Nanobody substitutions against a DUF559 domain-containing protein

A tryptophan sits among isoleucine, cysteine and charged residues on a helical face of the target, a DUF559 domain-containing protein from the Bacteroidota/Chlorobiota group. Nearby runs a strand bearing two arginines. All structures and outcomes here are computed predictions, untested by experiment.

Target: MAENNRYNKNLKPLAKSLRADSTKSEIRLWCELLNKRKLGYSFLRQRPIGNYIADFMCKELMLVIEVDGYSHRFKTEEDAVRDKALAELGFTVFRFTDSEVMNDLTNVQRTLEIWIAEKMEKKQ

Starting nanobody: EVQLVESGGGLVQPGRSLTLSCAASGFTVGDRLMGWYRQAPGKQRELVAAIFGDTTYEADSVKGRFTISRDNAKNSIYLQMNSLRPEDTALYYCAAGLEGQPEDYWGQGTQVTVSS

Here is the predicted structure of the unmutated complex.
């Protein structure tokens, strides 16, 4: 069976690399910031919420954290629908890019810590 | 019953290598986020490396020196530690994140001591 022009082998390695980078960012965020109550709260990975699967969720904070790893063209409309559905269930959604997680994790951490502090101050 | 059993620790000279092993039972390692953590005396436990599917992550402090891998047939993960330094001295733990569980499962740990 001969290979033909329908199989584009230059795209396959790129697609695999982009997916691997996204998964690596999710691993970094979980293991460095979220697991073991590192922010003082218990998070769960890949939590079903309604018709969606959240990358990370903390029930006590009503917080969903998403890492946006792939192409972003139509993701904005889908993200808006998803965020509205989650907000109707009471969740706040934070979105970080792969680059923010891999290259500026300190800022991701600070962003979350500030939000948590403000939320807990208002609750009191 | 979920069990994680680490092995391969020991006393080594700086610059040498060790391979740690973690044999898992009660679940399939290929289906889970698995990781190696370490805790030096007086310090908090820190991530060393993690693996999920074909994707690996090594912490910045060990990147280029340590490599995590998995052998599905042996239901095990490994940590290859090269160019060991005295600051790598710690108790090393294998950990598994299981679906629907809020906490990871941990092994008992294996001691690595790097001393000149």
């Amino acid at each position: 069976m001969a290979e033909n022009n329908r199989y584009n082998k230059n795209l396959k390695p790129l697609a695999k690399s982009l997916r691997a980078d996204s998964t690596k960012s999710e691993i970094r965020l979980w293991c460095e910031l979220l697991n073991k109550r590192k922010l003082g709260y218990s998070f769960l990975r890949q939590r079903p919420i309604g018709n969606y699967i959240a990358d990370f969720m903390c029930k006590e904070l009503m917080l969903v954290i998403e890492v946006d790893g792939y192409s972003h063209r139509f993701k904005t409309e889908e993200d808006a629908v998803r965020d509205k559905a989650l907000a109707e269930l009471g969740f706040t959604v934070f979105r970080f890019t792969d680059s923010e997680v891999m290259n500026d994790l300190t800022n991701v951490q600070r962003t979350l810590e500030i939000w948590i502090a403000e939320k807990m101050e208002k609750k009191q | 019953e979920v069990q994680l059993v680490e092995s391969g620790g020991g006393l080594v000279q700086p610059g040498r290598s060790l391979t740690l092993s973690c044999a898992a039972s009660g679940f399939t390692v290929g289906d889970r986020l698995m990781g190696w953590y370490r805790q030096a005396p007086g310090k908090q436990r820190e991530l060393v490396a993690a693996i999920f599917g074909d994707t690996t992550y090594e912490a910045d402090s060990v990147k280029g020196r340590f490599t995590i891998s998995r052998d599905n047939a042996k239901n095990s993960i490994y940590l290859q530690m090269n160019s060991l330094r005295p600051e790598d001295t710690a108790l090393y733990y294998c950990a598994a994140g299981l679906e629907g569980q809020p906490e990871d499962y941990w092994g008992q740990g294996t001691q690595v001591t790097v001393s000149s």

Residues are numbered sequentially along each chain, not by an antibody scheme. Each trial alters the running best, initially this nanobody, and is compared with it.

Q: Does p.Asp104Pro render the binder less effective at binding the target?

A: No, it is predicted to be about equally effective. In CDR3, Asp104 forms a salt bridge with target Lys36. Proline rests against that lysine instead, and binder Pro102 gains contact with target Ser42, which may offset the lost charge pair. The running best keeps Asp104.

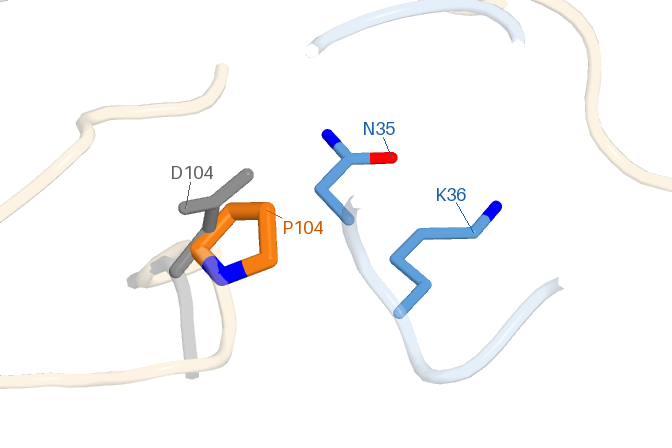
p.Asp104Pro near target Asn35 and Lys36, with the old binder laid onto the new pose, the old side chain gray, the new orange and target residues blue. Here and below, any dashes link polar atoms that lie close in one sampled model; the text follows the consensus of the predictions, so the two can differ.

Q: Would you expect p.Ala50Tyr to destabilise the binder–target complex?

A: Yes, the complex is likely to be greatly destabilised. Ala50 in CDR2 only grazes target Ile27 and Cys31, and the tyrosine variant cannot be placed reliably. There is probably too little room for a ring.

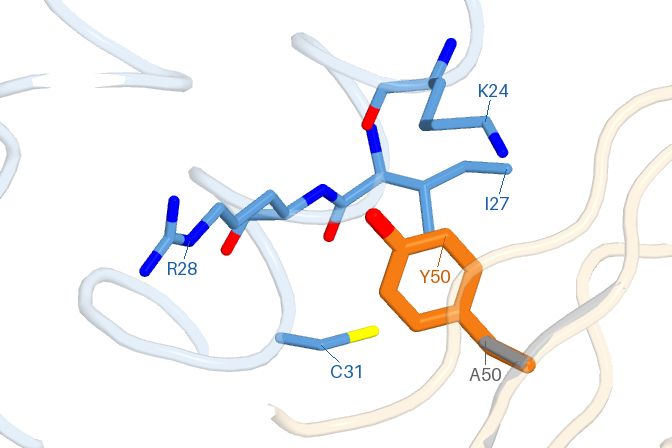
p.Ala50Tyr overlaid on the earlier pose, near target Ile27 and Cys31.

Q: Can p.Ala50Trp + p.Tyr57Glu be regarded as beneficial for engagement of the target?

A: No, it is predicted to be highly detrimental. Tyr57 in CDR2 lies against target Lys24, Ile27 and Arg28 and hydrogen-bonds to Arg28 and Glu32. The variant has no dependable pose. Crowding at position 50, loss of the tyrosine ring or repulsion from target Glu32 could each contribute.

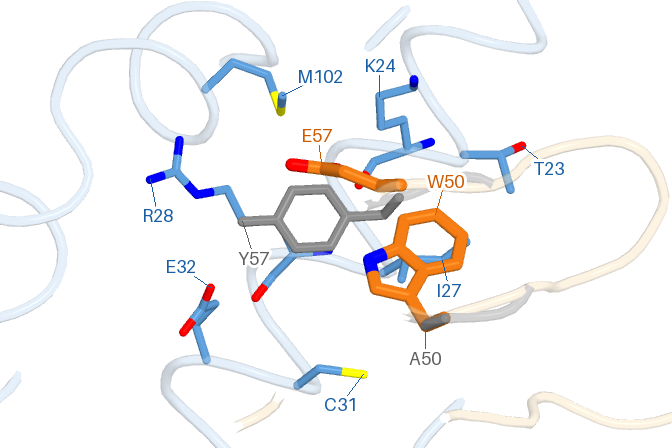
p.Ala50Trp + p.Tyr57Glu overlaid on the earlier pose, near target Ile27, Arg28, Cys31 and Glu32.

Q: Does p.Ala50Trp + p.Pro102Leu make the binder less effective?

A: Yes, far less effective in the prediction. Pro102 in CDR3 skims target Ser42, Phe43 and Leu44, and no convincing arrangement emerges after the change. Bulk at position 50 is again suspect, though the leucine's effect cannot be separated.

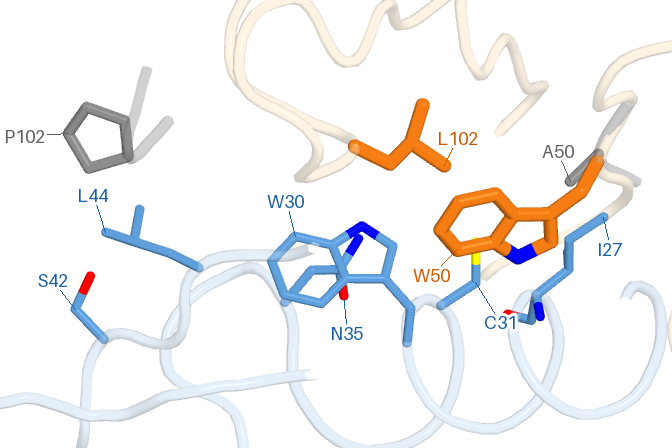
p.Ala50Trp + p.Pro102Leu overlaid on the earlier pose, near target Ile27, Cys31, Ser42 and Leu44.

Q: Would you expect p.Gly30Ser + p.Thr55Ser to destabilise the complex?

A: Yes, it is likely destabilised. Gly30 in CDR1 has no consistent contact, whereas Thr55 in CDR2 nestles against target Thr23, Lys24 and Ile27. The variant's placement is uncertain. Losing threonine's methyl group may loosen the packing, or replacing glycine may alter CDR1.

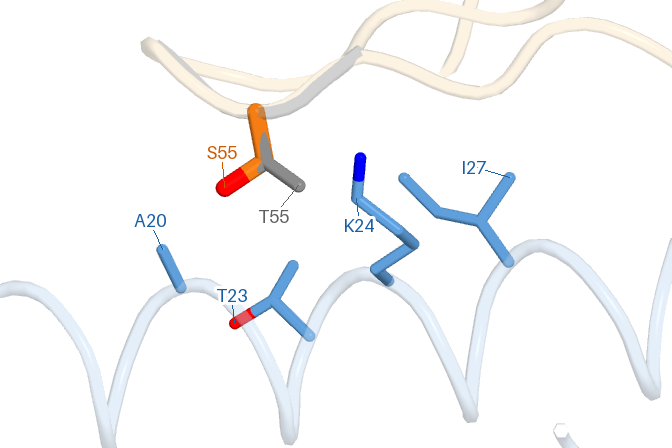
p.Thr55Ser overlaid on the earlier pose, near target Thr23, Lys24 and Ile27.

Q: Can p.Phe52Leu + p.Gly100Asp be regarded as beneficial for engagement?

A: Yes, it is predicted to be highly beneficial, and becomes the running best. In CDR2, Phe52 meets target Ile27, while leucine also reaches Thr23. In CDR3, Gly100 has no steady partner, while aspartate makes a backbone-to-backbone hydrogen bond with target Arg45 and lies against Arg47, forming a salt bridge. The pose shifts: binder Glu99 meets target Gln46, and binder Thr56 and Tyr57 release target Lys24. An acid plausibly suits this basic strand, but this trial cannot divide the credit.

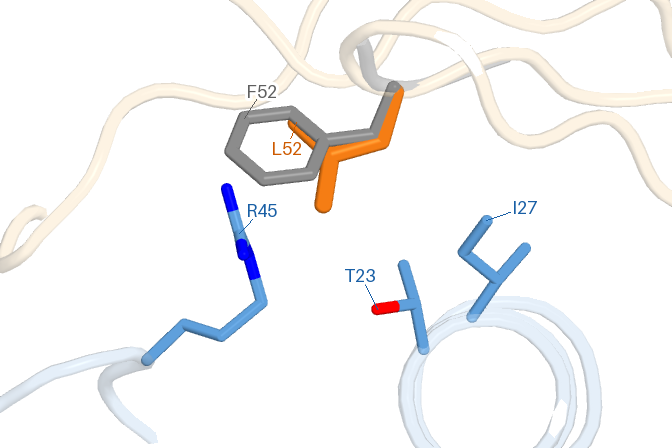
p.Phe52Leu with target Thr23, Ile27 and Arg45.

Q: Does p.Thr55Leu render the binder less effective?

A: Yes, it is modelled as far less effective. Thr55 still fits against target Thr23, Lys24 and Ile27, but leucine leaves no trustworthy pose. The longer side chain may not fit so close to the helix.

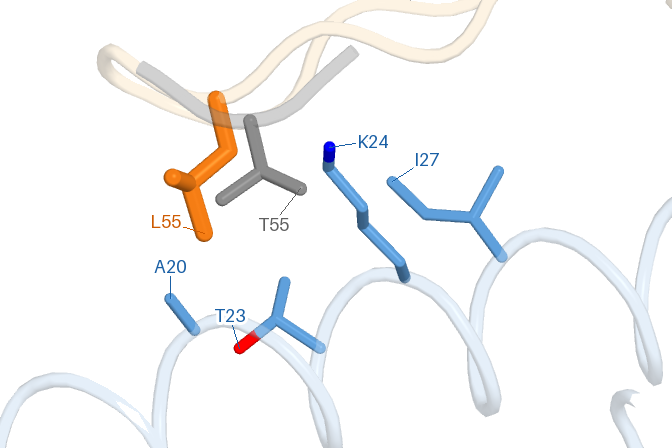
p.Thr55Leu with target Ala20, Thr23, Lys24 and Ile27.

Q: Would you expect p.Glu99Gln to destabilise the complex?

A: Yes, destabilisation is expected. Glu99 leans on target Gln46, whereas glutamine merely brushes Arg45 and Gln46. Binder Thr56 regains its backbone hydrogen bond to target Lys24, but binder Asp100 loses its backbone bond, and packing with target Cys31 and Leu44 is lost. The negative charge may help hold CDR3 along the basic strand.

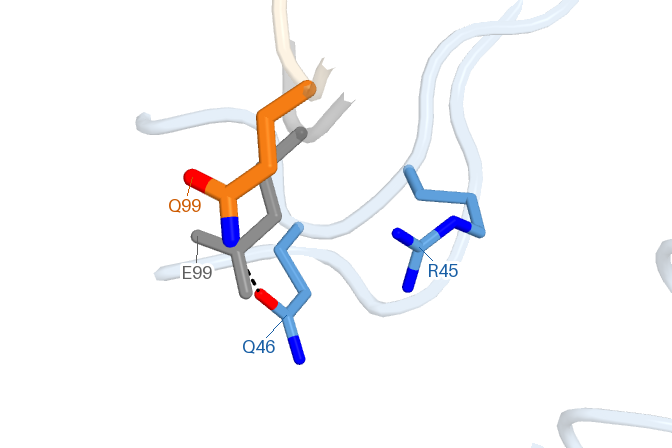
p.Glu99Gln with target Arg45 and Gln46.

Q: Can p.Leu33His + p.Gln101Tyr be regarded as beneficial?

A: No, it is computed to be very detrimental. Leu33 in CDR1 contacts target Ile27, Trp30, Cys31 and Arg45, while Gln101 in CDR3 hardly reaches target Phe43 and Leu44. The variant finds no reliable placement. A polar histidine in a largely hydrophobic patch is the likelier cause, though it is not tested alone.

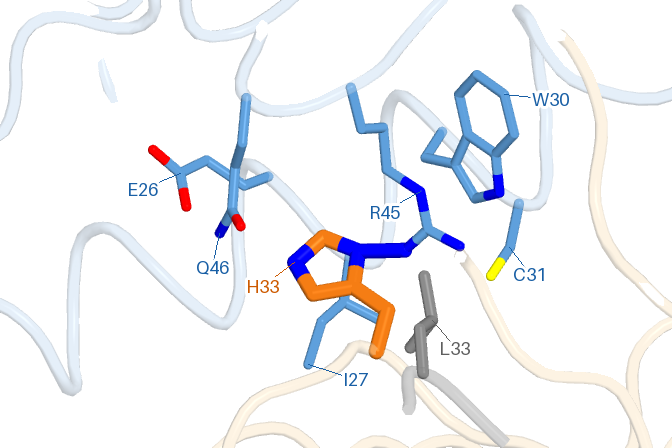
p.Leu33His with target Ile27, Trp30, Cys31 and Arg45.

Q: Does p.Thr55Ser + p.Asp100Gly leave the binder less effective?

A: Yes, predicted binding is much poorer. Serine keeps target Thr23 but loses Lys24 and Ile27. Glycine gives up the backbone bond to target Arg45 and the salt bridge to Arg47. The hold on both helix and strand appears to loosen, although binder Thr56 bonds to target Lys24 again.

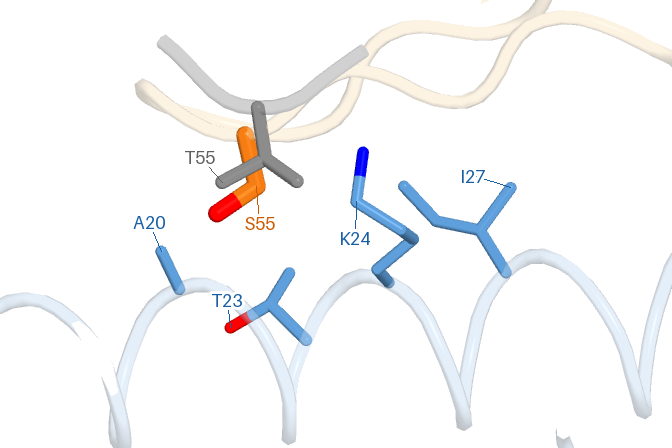
p.Thr55Ser with target Thr23, Lys24 and Ile27.

Q: Would you expect p.Asp100Gly + p.Asp104Gln to destabilise the complex?

A: Yes, it is likely destabilised. Glycine again forfeits the bonds to the strand, and binder Glu99 leaves target Gln46. Asp104 hydrogen-bonds to target Asn35 in the running best, whereas glutamine only skims Asn35 and Lys36. A regained salt bridge from binder Asp60 to target Arg28 apparently cannot compensate.

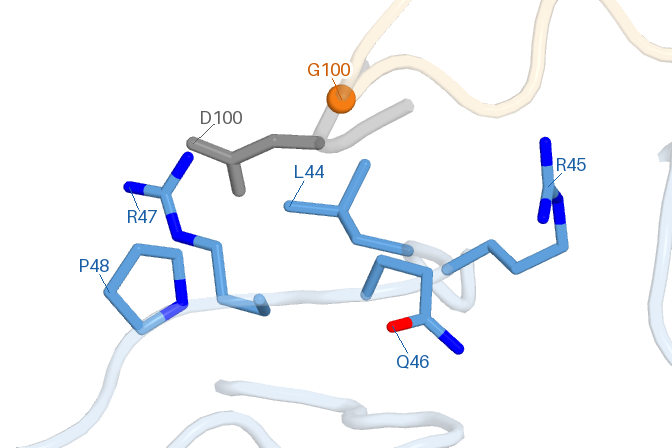
p.Asp100Gly with target Leu44 through Pro48.

Q: Can p.Thr55Asp + p.Tyr57Phe be regarded as beneficial for engagement?

A: No, the predicted effect is strongly detrimental. Phenylalanine lacks the hydroxyl of Tyr57, which hydrogen-bonds to target Arg28 and Glu32, and aspartate puts a charge where Thr55 meets target Ile27. Either could be costly, and without a credible pose neither can be singled out.

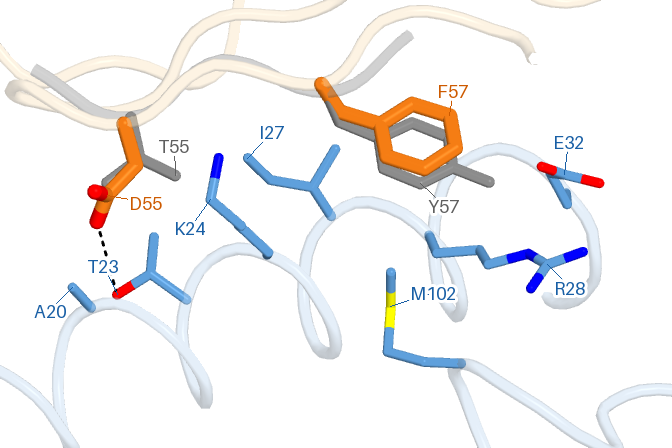
p.Thr55Asp + p.Tyr57Phe with target Thr23, Lys24, Ile27, Arg28 and Glu32.

Q: Does p.Ala50Met render the binder less effective?

A: Yes, it is predicted to be far less effective. Methionine presses on target Ile27 and Cys31, which alanine scarcely reaches. However, binder Leu33 loses target Trp30 and Cys31, and binder Tyr57 loses target Met102. Filling this small space seems to prise neighbouring contacts apart, consistent with the tyrosine and tryptophan variants.

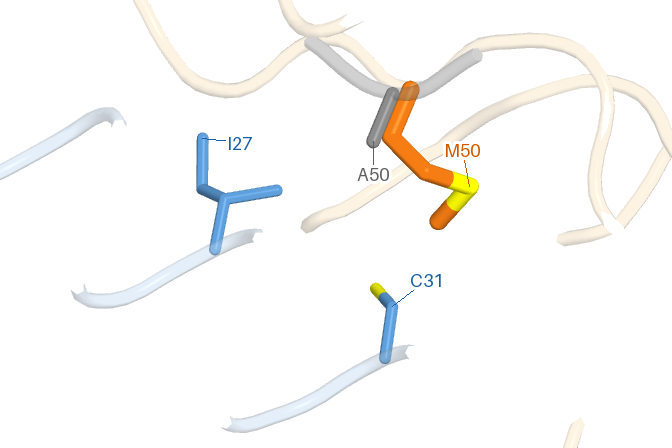
p.Ala50Met with target Ile27 and Cys31.

Q: Would you expect p.Asp100Trp + p.Gln101Ile to destabilise the complex?

A: Yes, the modelled complex is less stable. Tryptophan trades the bonds to target Arg45 and Arg47 for contact with Pro48, and isoleucine loses glutamine's faint contacts. Among other shifts, binder Asp104 switches from target Asn35 to Lys36. Hydrophobic bulk seems a poor replacement for polar pairing along this strand.

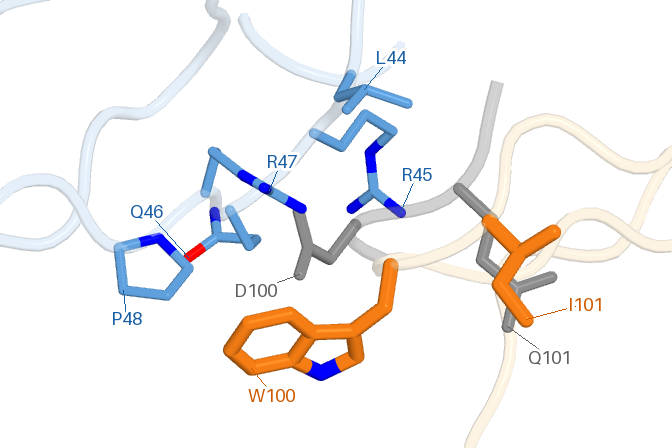
p.Asp100Trp + p.Gln101Ile with target Leu44 through Pro48.

Q: Can p.Leu52Ile be regarded as beneficial?

A: No, it is predicted to be detrimental. Isoleucine keeps target Ile27 but loses Thr23. CDR2 gains hydrogen bonds to target Ser22 and Lys24, while CDR3 loses packing with target Leu44 and Gln46 and the backbone bond to Arg45. Branching nearer the backbone may tilt the binder away from the strand.

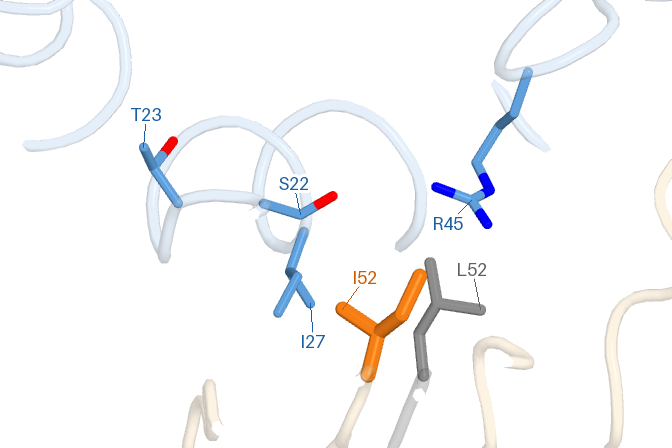
p.Leu52Ile with target Ser22, Thr23, Ile27 and Arg45.

Q: Does p.Leu52Val + p.Asp100Thr make the binder less effective?

A: Yes, it is computed to be less effective. Valine touches target Ala20 and Ile27 but misses Thr23, and neutral threonine loses aspartate's bonds to the strand. Binder Leu33 also parts from target Ile27 and Trp30. Both substitutions may contribute, despite added polar contacts with target Ser22, Lys24 and Arg28.

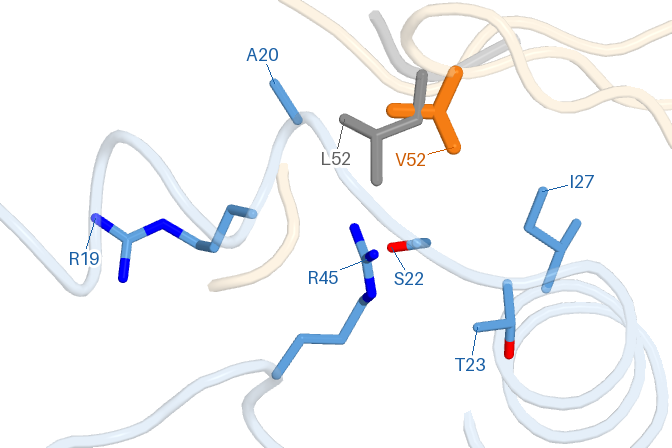
p.Leu52Val with target Ala20, Thr23 and Ile27.

Q: Would you expect p.Gly97Ala to destabilise the complex?

A: No, it is likely stabilised, and this variant becomes the running best. Gly97 in CDR3 only grazes target Arg45. Alanine sits against target Trp30, and its backbone hydrogen-bonds to target Arg45. The methyl group probably fills a small gap and may also steady the loop.

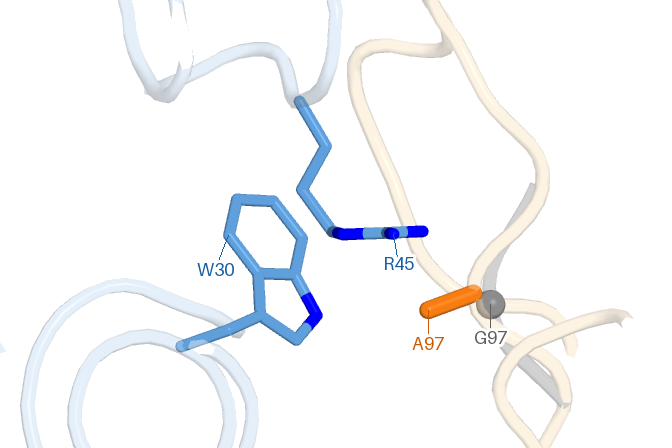
p.Gly97Ala with target Trp30 and Arg45.

The best design overall carries p.Phe52Leu + p.Gly97Ala + p.Gly100Asp. It ranks far above the start, and its interface is predicted with moderate confidence.

Final nanobody: EVQLVESGGGLVQPGRSLTLSCAASGFTVGDRLMGWYRQAPGKQRELVAAILGDTTYEADSVKGRFTISRDNAKNSIYLQMNSLRPEDTALYYCAAALEDQPEDYWGQGTQVTVSS

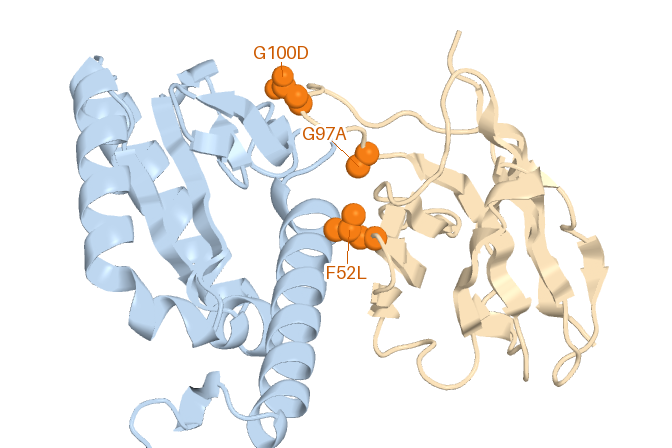
The final complex, with the target pale blue, the binder pale orange and side chains differing from the start as orange spheres.

On the target's helical face, the predictions favour closely fitted hydrophobic side chains: binder Leu33 against target Ile27, Trp30 and Cys31, binder Leu52 against target Thr23 and Ile27, and binder Ala97 against target Trp30. They also favour the compact Thr55 beside target Thr23 and Lys24, and Tyr57 bonding to target Arg28 and Glu32. Along the basic strand they favour an acidic CDR3, with Glu99 against target Gln46 and Asp100 pairing with target Arg45 through the backbone and Arg47 through charge. Framework Tyr37, Leu47 and Trp106 add contacts, and the binder's own Arg45 lies near the like-charged target Lys36, but none of these is varied.

The predictions disfavour bulk at binder position 50, β-branching at 52, the tested replacements of Thr55, and loss of the acid at 99 or 100. An added contact tends not to help when it comes at the expense of the Leu33 patch or CDR3's hold on the strand.